# Reshaping a nanobody against bacterial hydroxyacylglutathione hydrolase

The target, a bacterial hydroxyacylglutathione hydrolase: MAHDLQLVPIPAFTDNYVWIVHDGRSALAVDPGDAQPVRRWLAERNVTLKAILITHHHADHTGGAVELAKETGATIFGPANEPLPRCDMPLHGDEVIDSPGDLPIAFTVIAVPGHTRGHIAYYGNGWLFCGDTLFSAGCGRLFEGTAEQLFASLERLKALPDDTAVCSAHEYTLKNLAFAECVEPDNDAIRDYRAWCESRRAANKPTLPSTIGREKAVNPFFRVERKTIGERLSEHFGTIATTPLERFRLLRAWRDRF

The starting nanobody: QVQLQESGGGLVQAGDSLRLSCAASGRSISEYTMGWFRQAPGKEREFVAASGKYTVYADSVKGRFTISRNNAKNTVYLQMNSLKPEDTAVYYCVAYEQYDPDGSTPPFPKEYWGQGTQVTVSS

Predicted starting complex, target first:
Amino acid sequence: MAHDLQLVPIPAFTDNYVWIVHDGRSALAVDPGDAQPVRRWLAERNVTLKAILITHHHADHTGGAVELAKETGATIFGPANEPLPRCDMPLHGDEVIDSPGDLPIAFTVIAVPGHTRGHIAYYGNGWLFCGDTLFSAGCGRLFEGTAEQLFASLERLKALPDDTAVCSAHEYTLKNLAFAECVEPDNDAIRDYRAWCESRRAANKPTLPSTIGREKAVNPFFRVERKTIGERLSEHFGTIATTPLERFRLLRAWRDRF
Amino acid sequence: QVQLQESGGGLVQAGDSLRLSCAASGRSISEYTMGWFRQAPGKEREFVAASGKYTVYADSVKGRFTISRNNAKNTVYLQMNSLKPEDTAVYYCVAYEQYDPDGSTPPFPKEYWGQGTQVTVSS
Repeated sequence: MAHDLQLVPIPAFTDNYVWIVHDGRSALAVDPGDAQPVRRWLAERNVTLKAILITHHHADHTGGAVELAKETGATIFGPANEPLPRCDMPLHGDEVIDSPGDLPIAFTVIAVPGHTRGHIAYYGNGWLFCGDTLFSAGCGRLFEGTAEQLFASLERLKALPDDTAVCSAHEYTLKNLAFAECVEPDNDAIRDYRAWCESRRAANKPTLPSTIGREKAVNPFFRVERKTIGERLSEHFGTIATTPLERFRLLRAWRDRF
Repeated sequence: QVQLQESGGGLVQAGDSLRLSCAASGRSISEYTMGWFRQAPGKEREFVAASGKYTVYADSVKGRFTISRNNAKNTVYLQMNSLKPEDTAVYYCVAYEQYDPDGSTPPFPKEYWGQGTQVTVSS
């Protein structure tokens, strides 16, 4: 019968999370850039890895996937339009994946180009595995896509239910909140969230997952339509930014230099 | 390398069913994740279904289309039920070769495509 699904962030490298979904017997891993912490976690709990979900091609998201798949027999799902070291089940967007890892969960695959050209996200069970497209209080840099693409991708994610857990791949929340306060100095939600995140990080605990609802309150890249953000952008750049897309471009440019 | 030939396309009425076949030669389909794509005039190619260790469907066809295979005949099928005019397209069979992890630079997976078969659904 179905077991309760549990969601676990496993730290890797300086600031990555490998997300694990498991029922105590079987697991899937999202973006396992390093095999070692995943292998250790699996062994400690005697859990079998059955599936690996890749969001994009960067090495800190893919670097452990082949090794883990060879050791465990896990199936690698990943974006068809990304240069992956291995991909058993190529994904294009708009697919529904039933029971990956033999877990009772279905994922809708969402194409989210911008950070990389073929980036995808996985949405299921109220969880969003968005890689480097959406961070708490931030968004990914543009390496391969355009501002138009990334903005459209973020708007697509923003449309998910407010209680959706945002399972971003990096612990960037405090750095992103420093920028967010600069953009919206009078937003009490940002100040309060920063205080909570500081206490979490002081205790060596994740700030993630966030939620879509949280991001609507604190993430400047979700808030480009706010008049106060438009005014702050005009003050900073000395020009008028009137459309949401132009405001998004300016925010991304400001964050890149920040 | 595998060679793929689709057949079974044609002109049908909305609500009808149609079964496409993809005959493979050169290599066994058991060595590949096999899939179907379609391309309507003036549009980009879009994913329809894939069969490997798992079976996945595009949301637009889930519940109406079924991918299957017969390894003894080295053939992949797409059963299309409750057809709509929006399903009008050229349908392509594809085989995905898994990329070997010994590569030092990750290329895109190798893809082997058929020639396509036209499906036209009239209203």

The site combines strands and loops. The nanobody's CDR2 pairs with the target backbone at D94 and V96 and covers a largely hydrophobic patch formed by target T75, F77, M89, I97 and P100. CDR1 and CDR3 meet the stretch from target N81 to P90, while framework aromatics rest against target H92.

Numbering is sequential along each chain, with no antibody scheme applied. All structures and binding outcomes here are predictions, with no measurements behind them. Each variant is compared with the best design so far, called the parent sequence.

## 1. Y99P and S104G

In CDR3, Y99 only grazes target P85 and R86, and S104 makes no lasting contact. The calculation favors the variant, and both substitutions are kept. Neither new residue holds onto the target, although binder K53 now lies against target T75. Proline may help organize the loop, but the contacts offer no clear explanation.

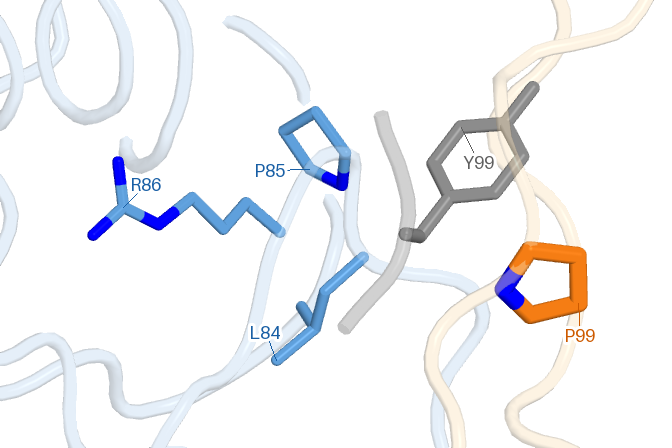
Y99P near target L84, P85 and R86, with the old side chain gray, the new one orange and target residues blue. The close-ups each come from a single predicted structure, whose polar contacts are dashed; the text counts only contacts that most of the models share.

## 2. Y54R and P109V

CDR2's Y54 rests on target T75, F77, M89 and P100 and hydrogen-bonds to the target G101 backbone. CDR3's P109 brushes target A80 and E82. The pair is strongly disfavored in silico and is dropped. No reliable pose emerges, plausibly because a charged arginine suits this hydrophobic patch poorly.

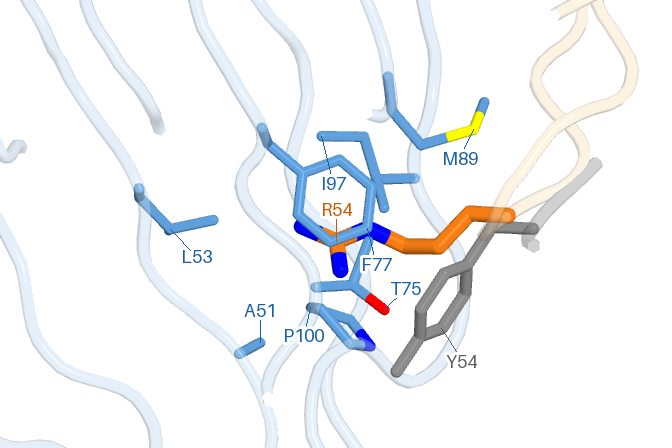
Y54R overlaid on the parent's pose, among target T75, F77, M89 and P100.

## 3. V56Y, Y96Q and P101L

V56 in CDR2 nestles against target M89, E95 and I97. In CDR3, Y96 touches target P90, while P101 has no steady partner. The modelled interaction gets much weaker, so the parent sequence stands. The complex is too uncertain to inspect, but tyrosine may overfill the space that valine occupies.

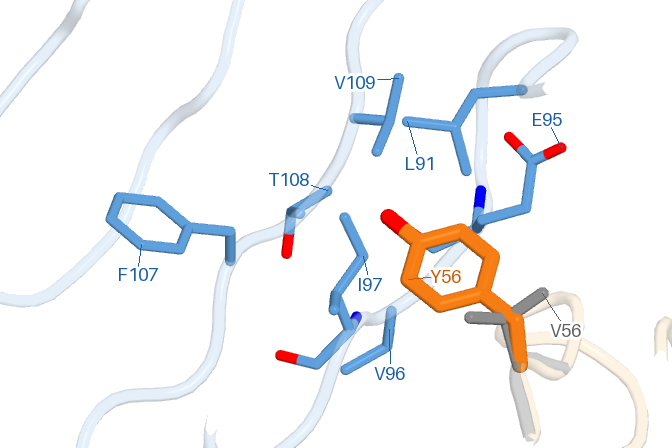
V56Y placed on the parent's pose, beside target E95, V96 and I97.

## 4. G52D and Y54W

Within CDR2, G52 lightly touches target M89, and Y54 covers the patch around target F77. This variant underperforms badly in silico and is discarded. It finds no convincing placement, perhaps because both substitutions add bulk and aspartate brings charge to a nonpolar surface.

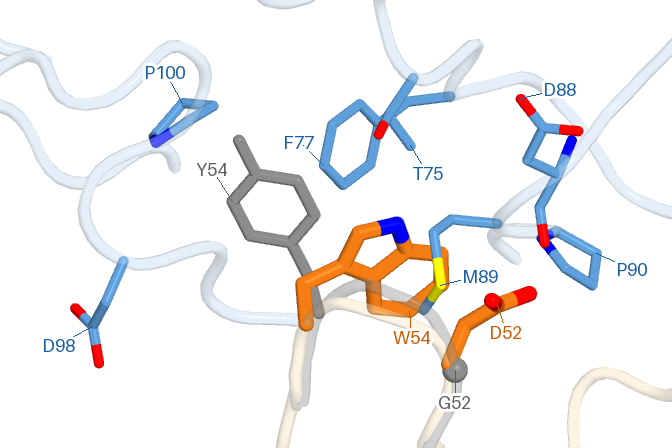
Y54W and G52D superimposed on the parent's pose, with target F77, D88, M89 and P100.

## 5. Y54F and P109Y

Binder Y54 gives up the hydroxyl that can bond to target G101, while P109, at the edge of target A80 and E82, becomes aromatic. The combination is predicted to be highly deleterious and is not kept. Without a dependable pose, either the lost hydrogen bond or an altered CDR3 could be responsible.

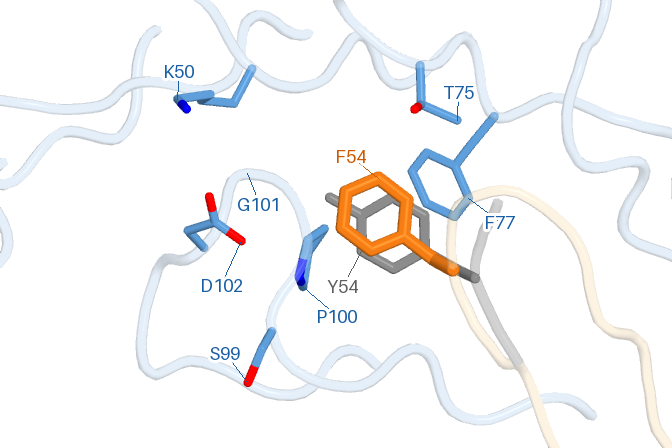
Y54F beside target T75, F77, P100 and G101.

## 6. Y54F and Y57W

The same hydroxyl is removed, this time alongside a change at CDR2's Y57, whose backbone pairs with target V96. The calculation strongly disfavors the variant, leaving the parent sequence in place. Again the pose is unresolved. Y54F is common to both variants, which suggests that the hydroxyl matters, though neither isolates it.

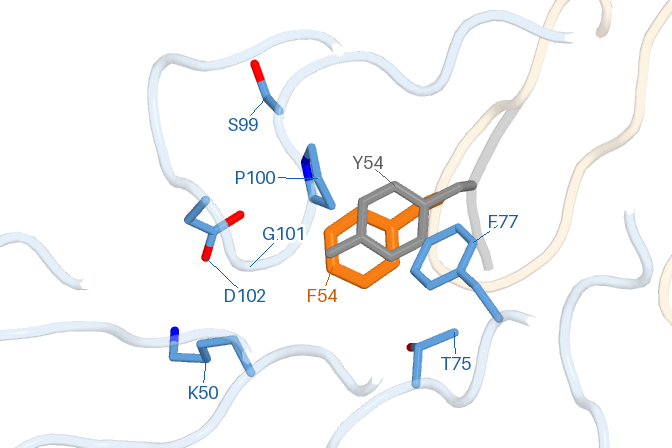
Y54F with target F77 and the loop from target S99 to D102.

## 7. A58L and Y96T

CDR2's A58 skims target D94 and E95, and CDR3's Y96 leans on target P90. The modelled interaction gets weaker, and neither substitution is retained. Binder L58 now packs against target D94, and T96 still reaches target P90. Threonine probably covers the proline less well than an aromatic ring does, although leucine could share the blame.

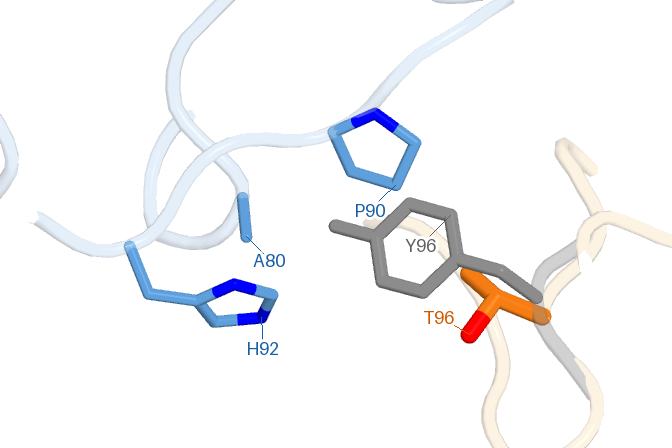
Y96T near target A80, P90 and H92.

## 8. Y54L and P109L

Leucine replaces both binder Y54, on the patch around target F77, and P109, which grazes target A80 and E82. The pair is predicted to be severely deleterious and is set aside. No credible complex forms. Leucine has neither ring nor hydroxyl, so hydrophobicity alone may be insufficient at 54, though losing the proline could also contribute.

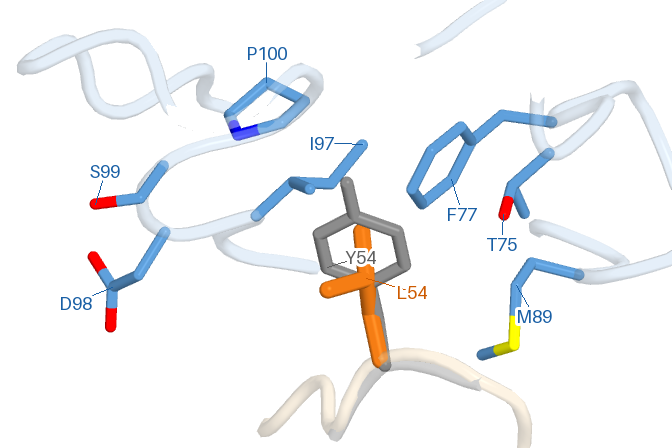
Y54L laid onto the parent's pose, against target F77, M89, I97 and P100.

## 9. V56E and P107G

Binder V56 sits against target M89, E95 and I97, while CDR3's P107 lightly meets target E82, P83 and L84. The parent sequence far outperforms this variant in silico and stays. The new pose is uncertain, but glutamate would put negative charge beside target E95, and glycine may loosen the loop.

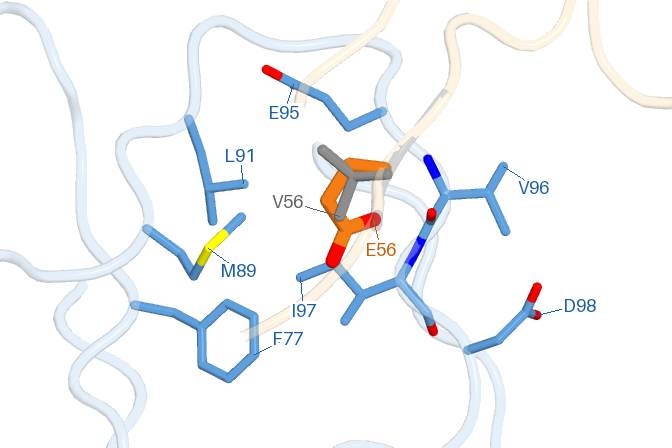
V56E overlaid on the parent's pose, near target M89, E95 and I97.

## 10. Q98R and F108L

In CDR3, Q98 hydrogen-bonds to the target L84 backbone and touches target R86, and F108 lies across target N81, E82 and P83. Heavily disfavored by the calculation, the pair is dropped. There is no trustworthy pose, though repulsion between the new arginine and target R86 is one plausible cause.

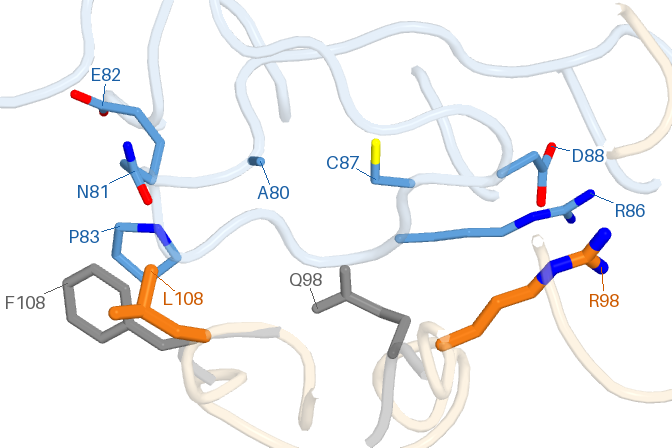
F108L and Q98R alongside target N81, E82, P83 and R86.

## 11. G103T, P107R and F108P

All three lie in CDR3. G103 has no stable contact, P107 skims target E82 through L84, and F108 covers target N81 through P83. The modelled interaction gets much stronger, and this becomes the parent sequence.

Binder R107 forms a backbone-to-backbone hydrogen bond with target L84, P108 rests on target E82 and P83, and T103 remains free. Elsewhere, binder P101 reaches target V66, and binder D102 forms a salt bridge with target K70, both helical residues. Shifting the proline along by one position may reshape the loop to allow this, but no single substitution can be credited.

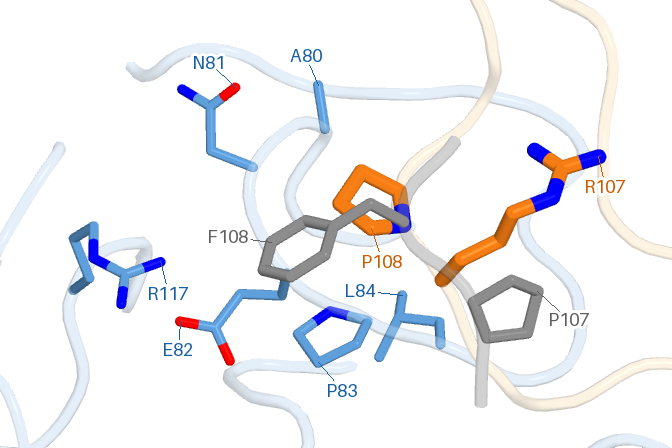
F108P and P107R beside target E82, P83 and L84.

## 12. Y54N and P101A

Binder Y54 still covers the hydrophobic patch and bonds to target G101, while binder P101 now touches target V66. The variant underperforms by a wide margin in silico and is rejected. Its placement is unreliable. Asparagine is probably too small and polar for the patch, and alanine may weaken the helix contact.

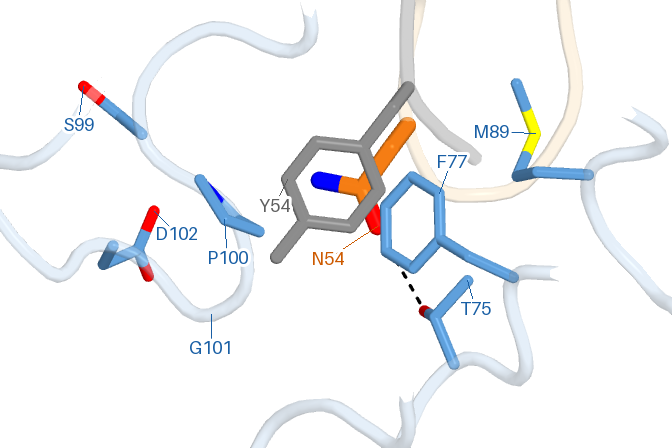
Y54N among target F77, M89, P100 and G101.

## 13. Q98I and D102Y

In CDR3, Q98 now packs against target C87 and hydrogen-bonds to its backbone, while D102 pairs with target K70. These substitutions are predicted to be deleterious and are not carried forward. Binder I98 keeps the packing without the hydrogen bond, and Y102 lies against target K70 and hydrogen-bonds to it. Trading a salt bridge for a neutral contact is a likely cost, though isoleucine may also fit less well.

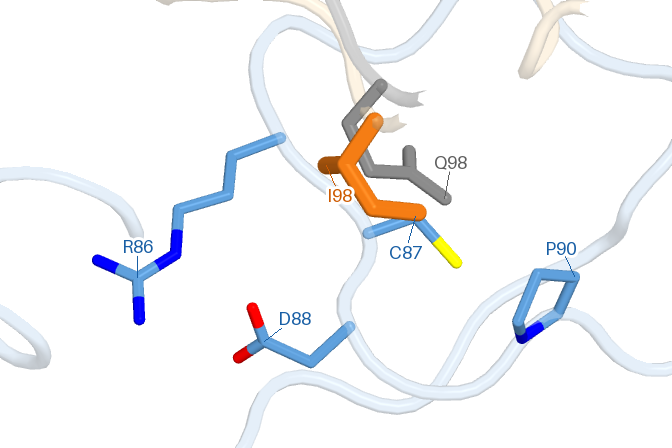
Q98I next to target R86, C87 and D88.

## 14. Y96L, P99Y and R107Y

Along CDR3, Y96 rests on target P90 and hydrogen-bonds to target H92, P99 brushes target L84 and P85, and R107 pairs with the target L84 backbone. The modelled interaction weakens sharply, so the parent sequence remains. No firm pose is available, but leucine cannot supply tyrosine's hydrogen bond, and the other changes may disturb the loop.

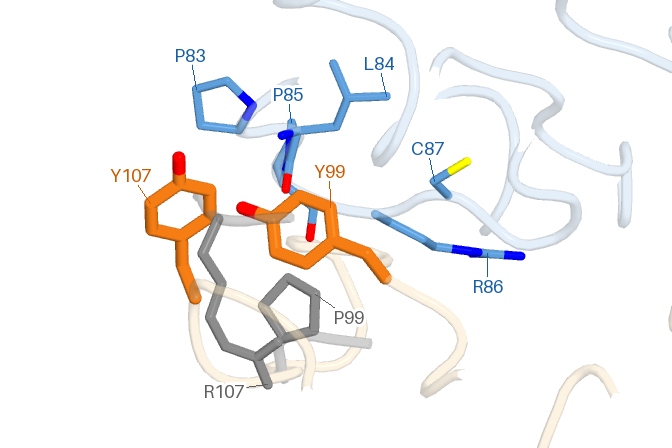
R107Y and P99Y placed on the parent's pose, along target P83 through C87.

## 15. T33V and Q98G

CDR1's T33 touches target M89 and P90 and hydrogen-bonds to the target D88 backbone. CDR3's Q98 bonds to the target C87 backbone. The variant outperforms the parent sequence in silico and replaces it.

Binder V33 keeps the packing, G98 has no steady contact, and Y96 gains packing against target H92. Both old hydrogen bonds are gone, so they appear dispensable here. Valine may better match the nonpolar methionine and proline, or glycine may let CDR3 settle, but the effects cannot be separated.

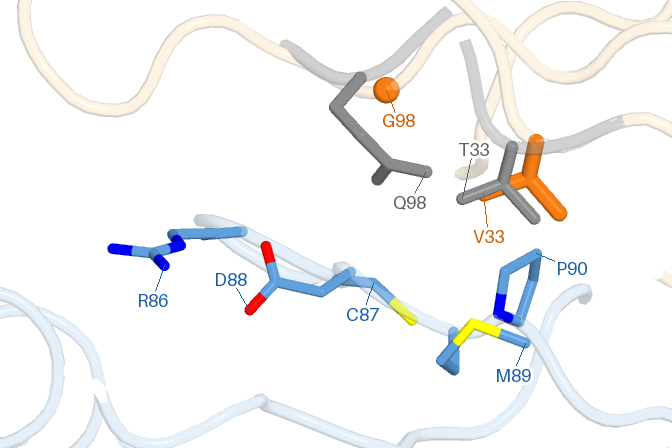
T33V and Q98G with target C87, D88, M89 and P90.

## 16. V33F and D100V

Binder V33 sits on target M89 and P90, and CDR3's D100 grazes target P85. The calculation strongly disfavors the pair, and it is discarded. No convincing pose results, possibly because phenylalanine is too large for a space that accepts threonine and valine.

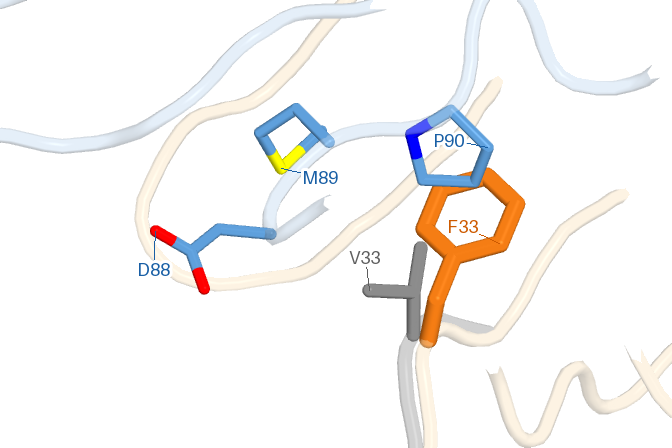
V33F superimposed on the parent's pose, beside target D88, M89 and P90.

## What this target wants from a binder

The best design is variant 15, which carries T33V, Q98G, Y99P, G103T, S104G, P107R and F108P. It far outperforms the starting nanobody in silico, and its interface is modelled with confidence.

Its sequence: QVQLQESGGGLVQAGDSLRLSCAASGRSISEYVMGWFRQAPGKEREFVAASGKYTVYADSVKGRFTISRNNAKNTVYLQMNSLKPEDTAVYYCVAYEGPDPDTGTPRPPKEYWGQGTQVTVSS

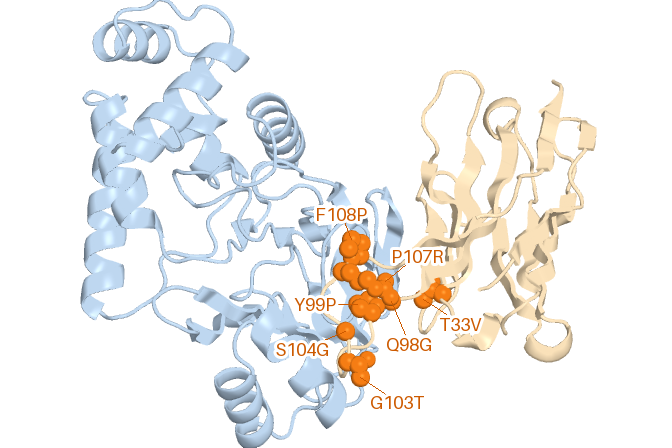
The final complex, with the target pale blue, the binder pale orange and side chains that differ from the start as orange spheres.

The predictions favor keeping CDR2 intact, with tyrosine at 54 to cover the hydrophobic patch and bond to target G101, and a compact valine at 56. Binder Y57 and D59 supply backbone pairing. From the framework, F37 and F47 cover target H92, and K62 pairs with target D98. Nearby, the favored residues are a small, branched valine at binder position 33 and tyrosine at 96, over target P90 and H92.

In CDR3, the predictions favor a proline-rich stretch from 106 to 109 that follows the target loop around P83, with a backbone bond from 107 to target L84. Binder P101 against target V66 and an acidic residue at 102 facing target K70 complete the interface.

Because substitutions always came in groups, these preferences are inferences. Taken together, the calculations argue against replacing binder Y54 or Y96, adding bulk at 33 or 56, placing negative charge at 52 or 56, or removing the charge at 102.